The target is the diversity-generating retroelement protein Avd, from Chloroflexota.

Target sequence: MQESPIFTRTYDLLRWLLAATRKFPREQRFVLAARVQDAAFDVQAAITAAAQDRSHTAEHLVAADVALALLRKHLLLCHDMALLSADQYRHASELTAEVGRLLGTWRKRAGGES

Starting minibinder: SYEKLLKKADKIVKSPAFQEAMKKNPEAVKELKKKVDKIVEENKDDEDSKIIIRFLQAMVDTAIALL

The two are predicted to dock like this:
Amino acid sequence: MQESPIFTRTYDLLRWLLAATRKFPREQRFVLAARVQDAAFDVQAAITAAAQDRSHTAEHLVAADVALALLRKHLLLCHDMALLSADQYRHASELTAEVGRLLGTWRKRAGGES
Amino acid sequence: SYEKLLKKADKIVKSPAFQEAMKKNPEAVKELKKKVDKIVEENKDDEDSKIIIRFLQAMVDTAIALL
Repeated sequence: MQESPIFTRTYDLLRWLLAATRKFPREQRFVLAARVQDAAFDVQAAITAAAQDRSHTAEHLVAADVALALLRKHLLLCHDMALLSADQYRHASELTAEVGRLLGTWRKRAGGES
Repeated sequence: SYEKLLKKADKIVKSPAFQEAMKKNPEAVKELKKKVDKIVEENKDDEDSKIIIRFLQAMVDTAIALL
């Protein structure tokens, strides 16, 4: 199985978020930026576990999907609070959508569906 | 230094060496680890950049886990 695209896209997402959340006002950097960062790291950790713990890949991919959904909720809140511009939110949505698409493909393969 | 270190991280993520490490190439993983270990040591006392160090270490940990 070729897993490198999902890891690469997830690291692209993380890198972009580290740059974007750096620009948040100081108050939000300690709270909301940290929430965004932690959710993104949770996605990375879950897909790593899915690759390493092969007898439980499906469970780890569910955890990755949950973390990705939470990340999207935090990003929406960042946008609603004007911490991300419309263009930034659109770009973040594109990055999370790419990860989500790759995650969905992996989940189908792990589920053994015909 | 945050911005400088983030630029280094960006270069690594976009590098052919990193992409090859994600394909379970042991020599690429070894090279990635070497590069990251040096950066971590050079910045171990920089509290402001700690999250970027965490990011770089996660890269190496994943590459090793995939072997």

All structures and binding outcomes here were computed, and none was measured.

## Mutant 1

The binder's Tyr2 went to Trp, Ala58 to Val and Ala65 to Tyr. Tyr2 had touched target Arg22 and hydrogen-bonded to the target's Leu18 backbone. Ala58's backbone had bonded to target Tyr11, and Ala65 had met target Gln52.

With these mutations, the binder was predicted to bind far worse. No reliable pose emerged. Each side chain grew, so crowding was a possible cause.

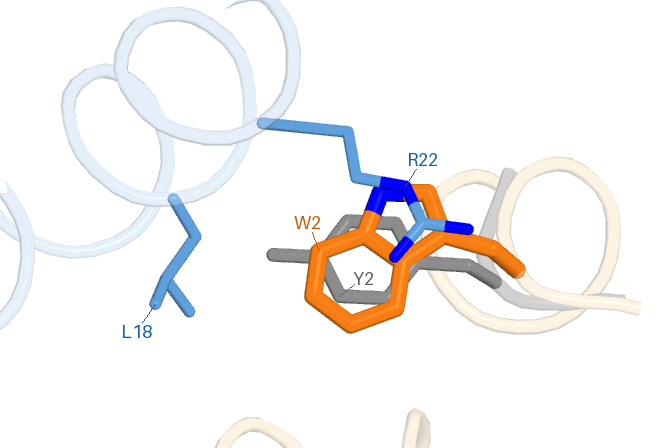
Tyr2 to Trp, overlaid on the earlier pose near target Leu18 and Arg22, with the old side chain gray, the new orange and target residues blue. Throughout, dashed lines are the polar contacts of just the one model drawn; the description keeps to bonds found in a majority of the models.

## Mutant 2

Asp10 went to Ala in helix 1, and Ile51 to Val in helix 4. Asp10 had salt-bridged target Arg15, while Ile51 had rested against target Leu18, Gln37 and Phe41.

Predicted affinity increased, making this the running best. Ala10 lost the bridge but still touched Arg15, Val51 kept its partners, and binder Tyr2 gained packing against target Leu18. The smaller valine may have seated better, though neither mutation was tested alone.

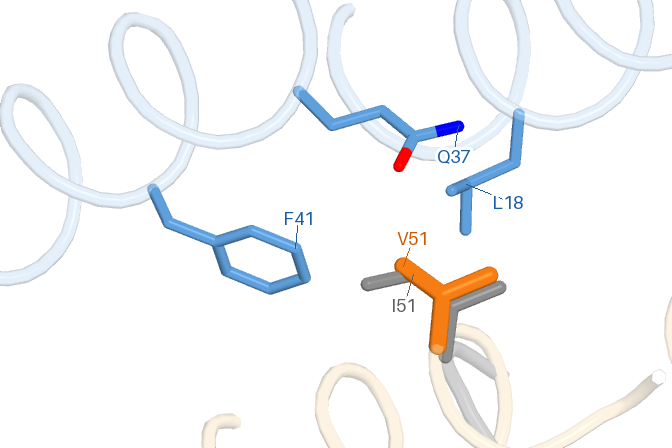
Ile51 to Val, with target Leu18, Gln37 and Phe41.

## Mutant 3

Ala10 went back to Asp, Val13 to Leu and Asp48 to Glu. Ala10 had touched target Arg15, Val13 had only grazed target Asp12, and Asp48 had paired with target Arg22.

The modelled mutant seemed a stronger binder, and all three mutations were kept. Asp10 recovered its salt bridge, Glu48 preserved the Arg22 pairing, and Leu13 reached target Tyr11. Added hydrophobic packing and the restored charge pair could both have helped.

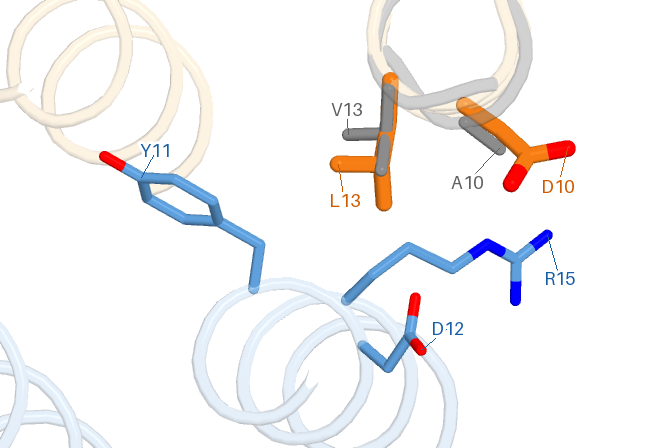
Val13 to Leu and Ala10 to Asp, with target Tyr11, Asp12 and Arg15.

## Mutant 4

Leu5 went to Met and Leu66 to Ile. Leu5 had no consistent target partner, whereas Leu66, near the end of helix 4, had lain against target Phe7.

Predicted binding was far worse, so mutant 3 remained the running best. The complex was too uncertain to explain why, although beta-branched isoleucine may have fitted Phe7 poorly.

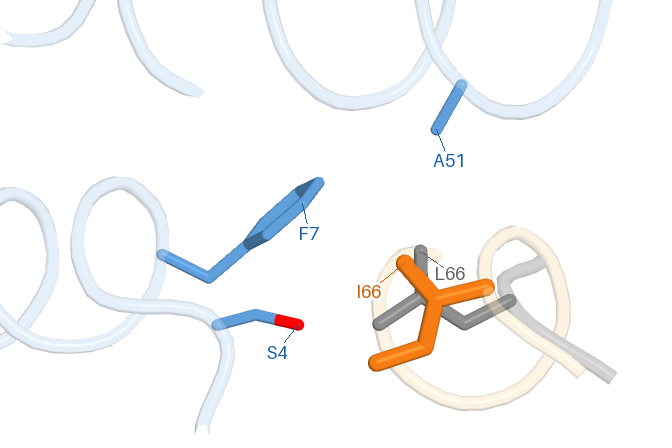
Leu66 to Ile, with target Ser4, Phe7 and Ala51.

## Mutant 5

Leu6 went to Gln, Val51 to Phe and Phe55 to Leu. All had touched target Leu18, with Phe55 also spanning target Tyr11, Leu14, Arg15 and Phe41.

Computed affinity fell far below the running best, with no dependable pose. Moving the aromatic ring a helical turn and adding a polar amide plausibly spoiled the hydrophobic fit.

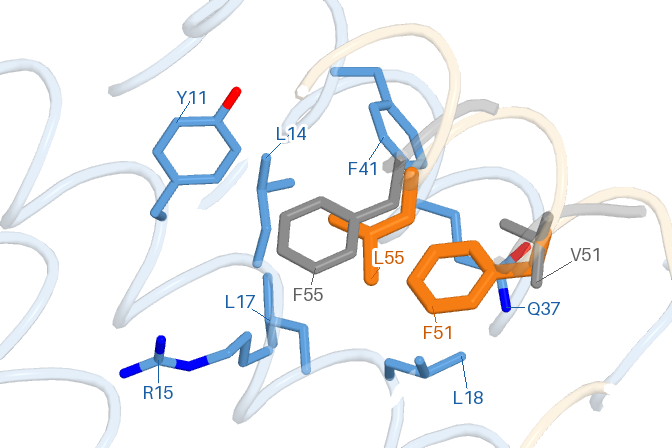
Phe55 to Leu and Val51 to Phe, with target Tyr11, Leu14, Leu18 and Phe41.

## Mutant 6

Tyr2 went to Ile, Glu48 to Asp and Thr62 to Phe. Tyr2 and Glu48 had engaged target Arg22, and Thr62 had hydrogen-bonded to target Tyr11, Gln44 and Thr48.

In the model this looked a far weaker binder, of uncertain placement. Asp48 had been tolerated earlier, so suspicion fell on the other mutations, each of which removed a hydroxyl and changed the side chain's size.

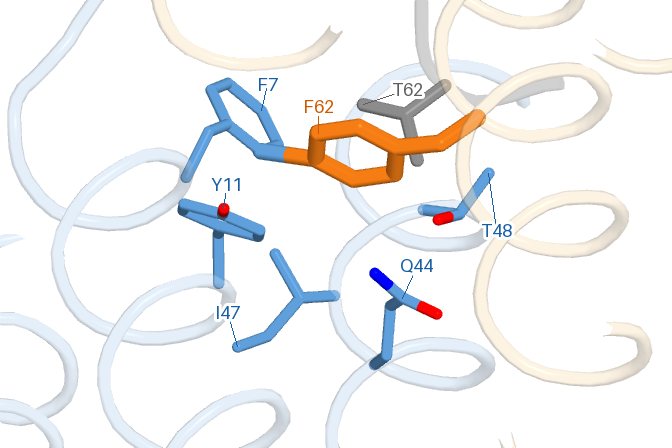
Thr62 to Phe, with target Phe7, Tyr11, Gln44 and Thr48.

## Mutant 7

Lys50 went to Arg and Arg54 to Lys. Lys50 had made no lasting target contact, while Arg54 had bridged to target Asp38 and leaned on target Phe41.

Given this swap, the binder was expected to bind far worse, and its contacts could not be assigned. Charge was conserved, which suggested that side-chain shape or reach mattered.

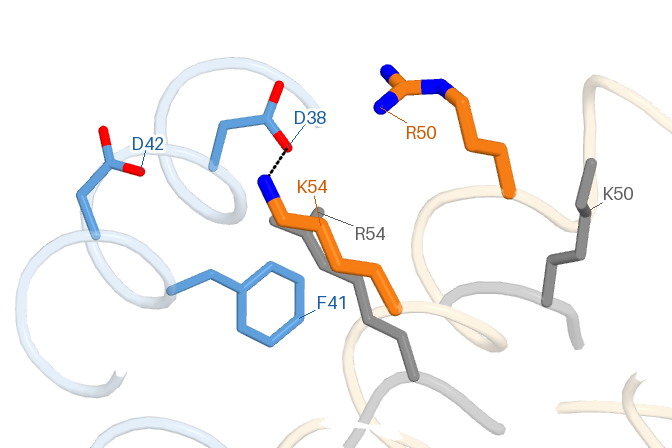
Arg54 to Lys and Lys50 to Arg, with target Asp38, Phe41 and Asp42.

## Mutant 8

Phe18 went to Trp and Lys23 to Met in helix 2, alongside Leu66 to Pro. Phe18 had touched target Tyr11 and Leu66 target Phe7; Lys23 had no regular partner.

Predicted affinity dropped sharply, leaving no trustworthy pose. Proline may have frayed helix 4, though the bulkier tryptophan could also have contributed.

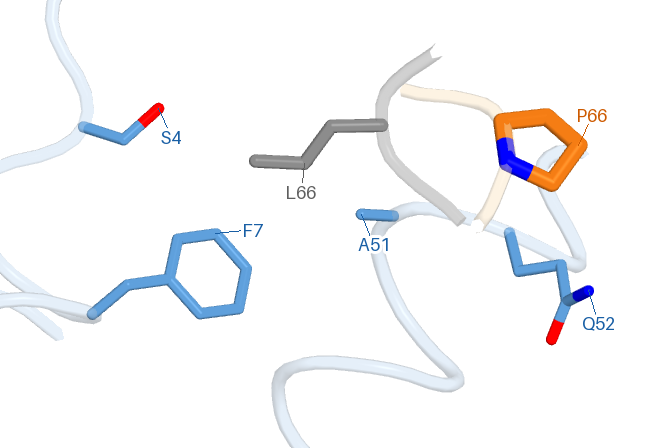
Leu66 to Pro, overlaid on the earlier pose near target Phe7, Ala51 and Gln52.

## Mutant 9

Asp10 went to Glu and Arg54 to Trp. The old residues had formed salt bridges with target Arg15 and Asp38, respectively.

As modelled, the mutant seemed to bind far more weakly, with no settled orientation. Tryptophan's inability to supply a charge for Asp38 was one plausible cause.

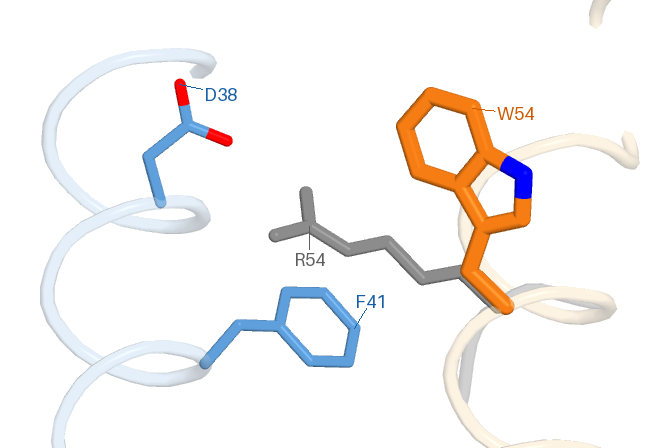
Arg54 to Trp, overlaid on the earlier pose near target Asp38 and Phe41.

## Mutant 10

Asp10 went to Pro and Leu13 to Arg. These helix 1 residues had contacted target Arg15 and Tyr11, respectively.

With both mutations, predicted binding was far worse and the pose unreliable. Proline probably disturbed the helix, and the new arginine may have been repelled by Arg15.

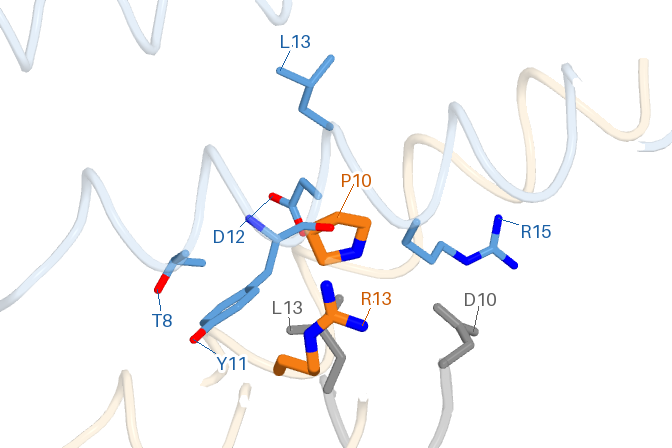
Leu13 to Arg and Asp10 to Pro, overlaid on the earlier pose near target Tyr11, Asp12 and Arg15.

## Mutant 11

Pro26 went to Ala, Val51 to Phe and Phe55 to Leu. Pro26, in helix 3, had no persistent target contact; the others had shared target Leu18 and Phe41.

Computed affinity decreased steeply, and no convincing complex formed. Mutant 5 had carried the same helix 4 pair, making it the likely cause, though its two mutations were never separated.

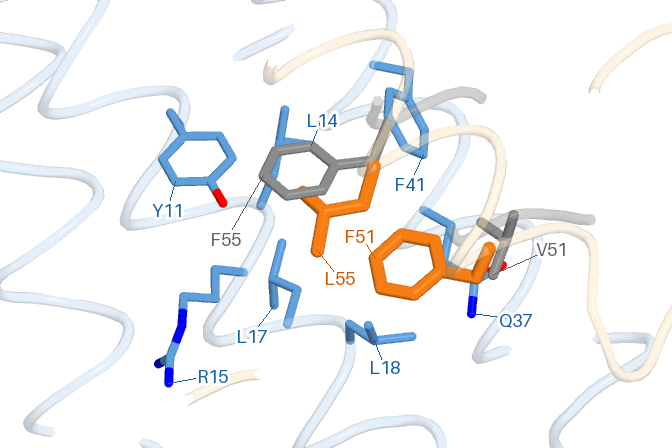
Phe55 to Leu and Val51 to Phe, with target Tyr11, Leu18, Gln37 and Phe41.

## Mutant 12

Tyr2 went to Asp, Leu6 to Glu and Thr62 to His. Tyr2 and Leu6 had contacted target Leu18, and Thr62 had sat among target Phe7, Tyr11, Gln44 and Thr48.

The modelled mutant appeared a far weaker binder and could not be placed reliably. Carboxylates likely suited the Leu18 patch poorly, and histidine may have been too large at position 62.

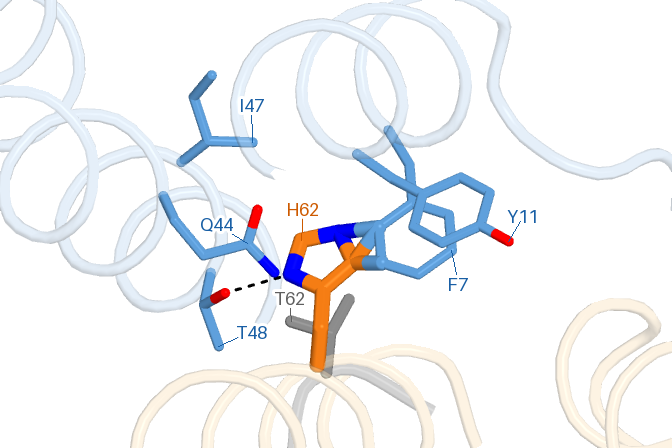
Thr62 to His, with target Phe7, Tyr11, Gln44 and Thr48.

## Mutant 13

Leu13 went to Phe, Val51 to Leu and Arg54 to Lys. Leu13 had touched target Tyr11, Val51 target Leu18, Gln37 and Phe41, and Arg54 target Asp38 and Phe41.

Together these were predicted to weaken binding greatly. Without a credible pose the cause stayed open, but preserving hydrophobicity and charge was apparently not enough.

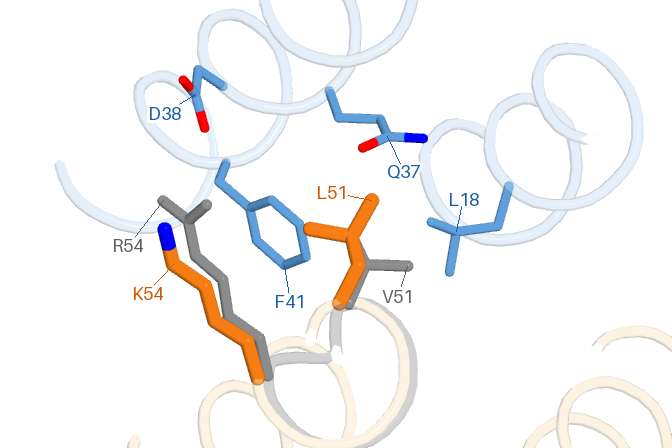
Val51 to Leu and Arg54 to Lys, overlaid on the earlier pose near target Leu18, Gln37, Asp38 and Phe41.

## Mutant 14

Leu13 went to Arg, Ile52 to Gln and Ala65 to Arg. Leu13 had met target Tyr11 and Ala65 target Gln52, while Ile52 lacked a consistent target contact.

Predicted affinity fell far below the running best, still mutant 3, and the geometry was uncertain. As in mutant 10, Arg13 may have replaced leucine's packing poorly; Gln in place of Ile52 might also have loosened the binder's fold.

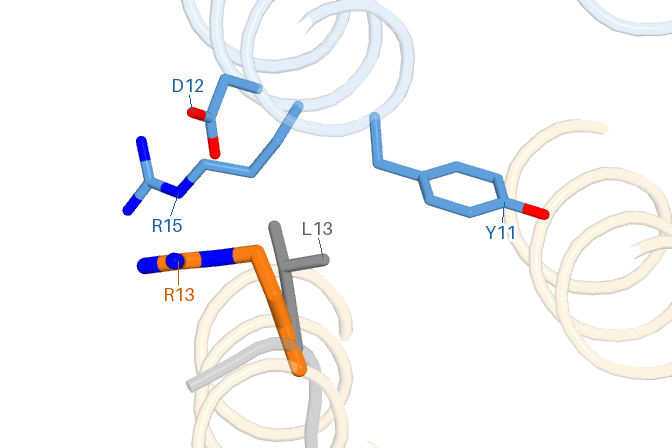
Leu13 to Arg, overlaid on the earlier pose near target Tyr11, Asp12 and Arg15.

## Mutant 15

Phe18 went to His, Ile64 to Glu and Ala65 to Met. Phe18 had rested on target Tyr11 and Ala65 on target Gln52; Ile64 had no regular target partner.

Modelled with Avd, this seemed a stronger binder and became the running best. His18 kept the Tyr11 contact and Glu64 remained unengaged. Met65 spanned target Thr48 and Gln52, while binder Thr62 and Leu66 gained packing against target Thr48 and Ala51, respectively. These gains perhaps outweighed the losses: binder Phe55 left target Arg15, and binder Ala58 and Thr62 no longer hydrogen-bonded to Tyr11. No single mutation could be credited.

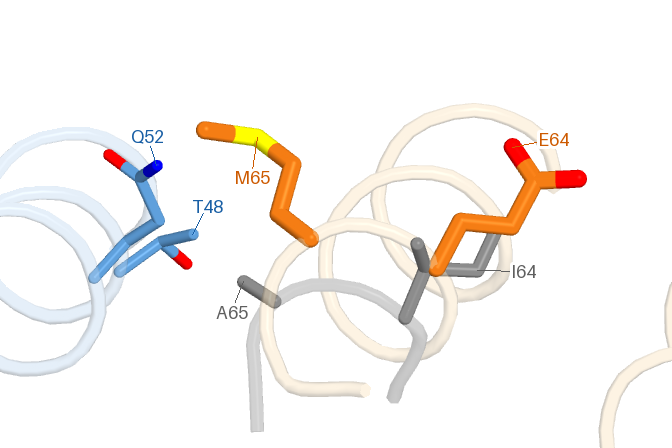
Ala65 to Met and Ile64 to Glu, with target Thr48 and Gln52.

## Mutant 16

Leu6 went to Met, Lys50 to Arg and Arg54 to Lys. Leu6 had covered target Arg15, Leu18 and Ala19, Lys50 had no lasting partner, and Arg54 had engaged target Asp38 and Phe41.

With these mutations the binder was predicted to bind worse, and they were dropped. Arg50 and Lys54 both bridged to Asp38, and Lys54 still touched Phe41, but the pose shifted. Met6 lay against target Leu18 and Arg22, which binder Tyr2 left for target Arg29. Binder Glu3 and Asp10 gained bridges to target Arg29 and Arg22, respectively. The extra charge pairs apparently did not compensate for helix 1's displaced contacts.

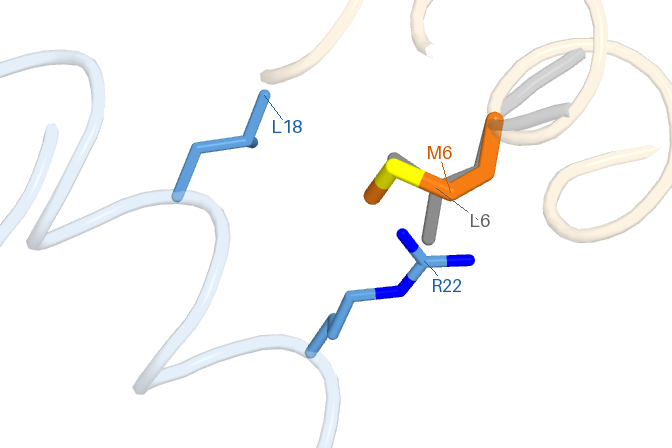
Leu6 to Met near target Leu18 and Arg22, with the old binder overlaid on the new pose.

## The final design

Mutant 15 was the best overall, predicted to bind far better than the start, with a confidently modelled interface. It carried Val13 to Leu, Phe18 to His, Asp48 to Glu, Ile51 to Val, Ile64 to Glu and Ala65 to Met.

Final sequence: SYEKLLKKADKILKSPAHQEAMKKNPEAVKELKKKVDKIVEENKDDEESKVIIRFLQAMVDTAEMLL

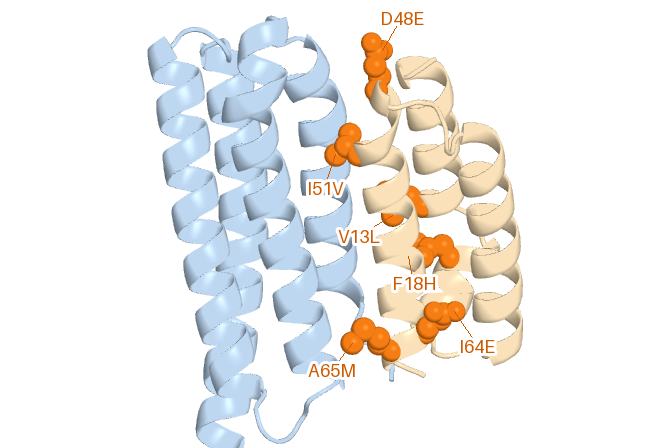
The final complex, with the target pale blue, the binder pale orange and side chains that differ from the start as orange spheres.

## What Avd wants from a binder

Since mutations always came in groups, these preferences are inferences. The predictions favored a closely fitted hydrophobic centre, with binder Val51 and Phe55 over target Leu18 and Phe41, and binder Tyr2 and Leu6 beside Leu18. Target Tyr11 took packing from binder Leu13, His18 and Met59, and target Phe7 from binder Met22 and Leu66. The binder's small, hydroxyl-bearing Thr62 suited target Gln44 and Thr48, and its flexible Met65 reached target Thr48 and Gln52.

Around that centre, the predictions favored binder Arg54 against target Asp38 and an acid at position 48 against target Arg22. Binder Asp10 paired with target Arg15, though alanine was tolerated there. They disfavored combinations that moved the ring from position 55 to 51, put rings at 62, placed prolines in the contact helices, replaced Arg54, or introduced polar or charged side chains at 6 or 13.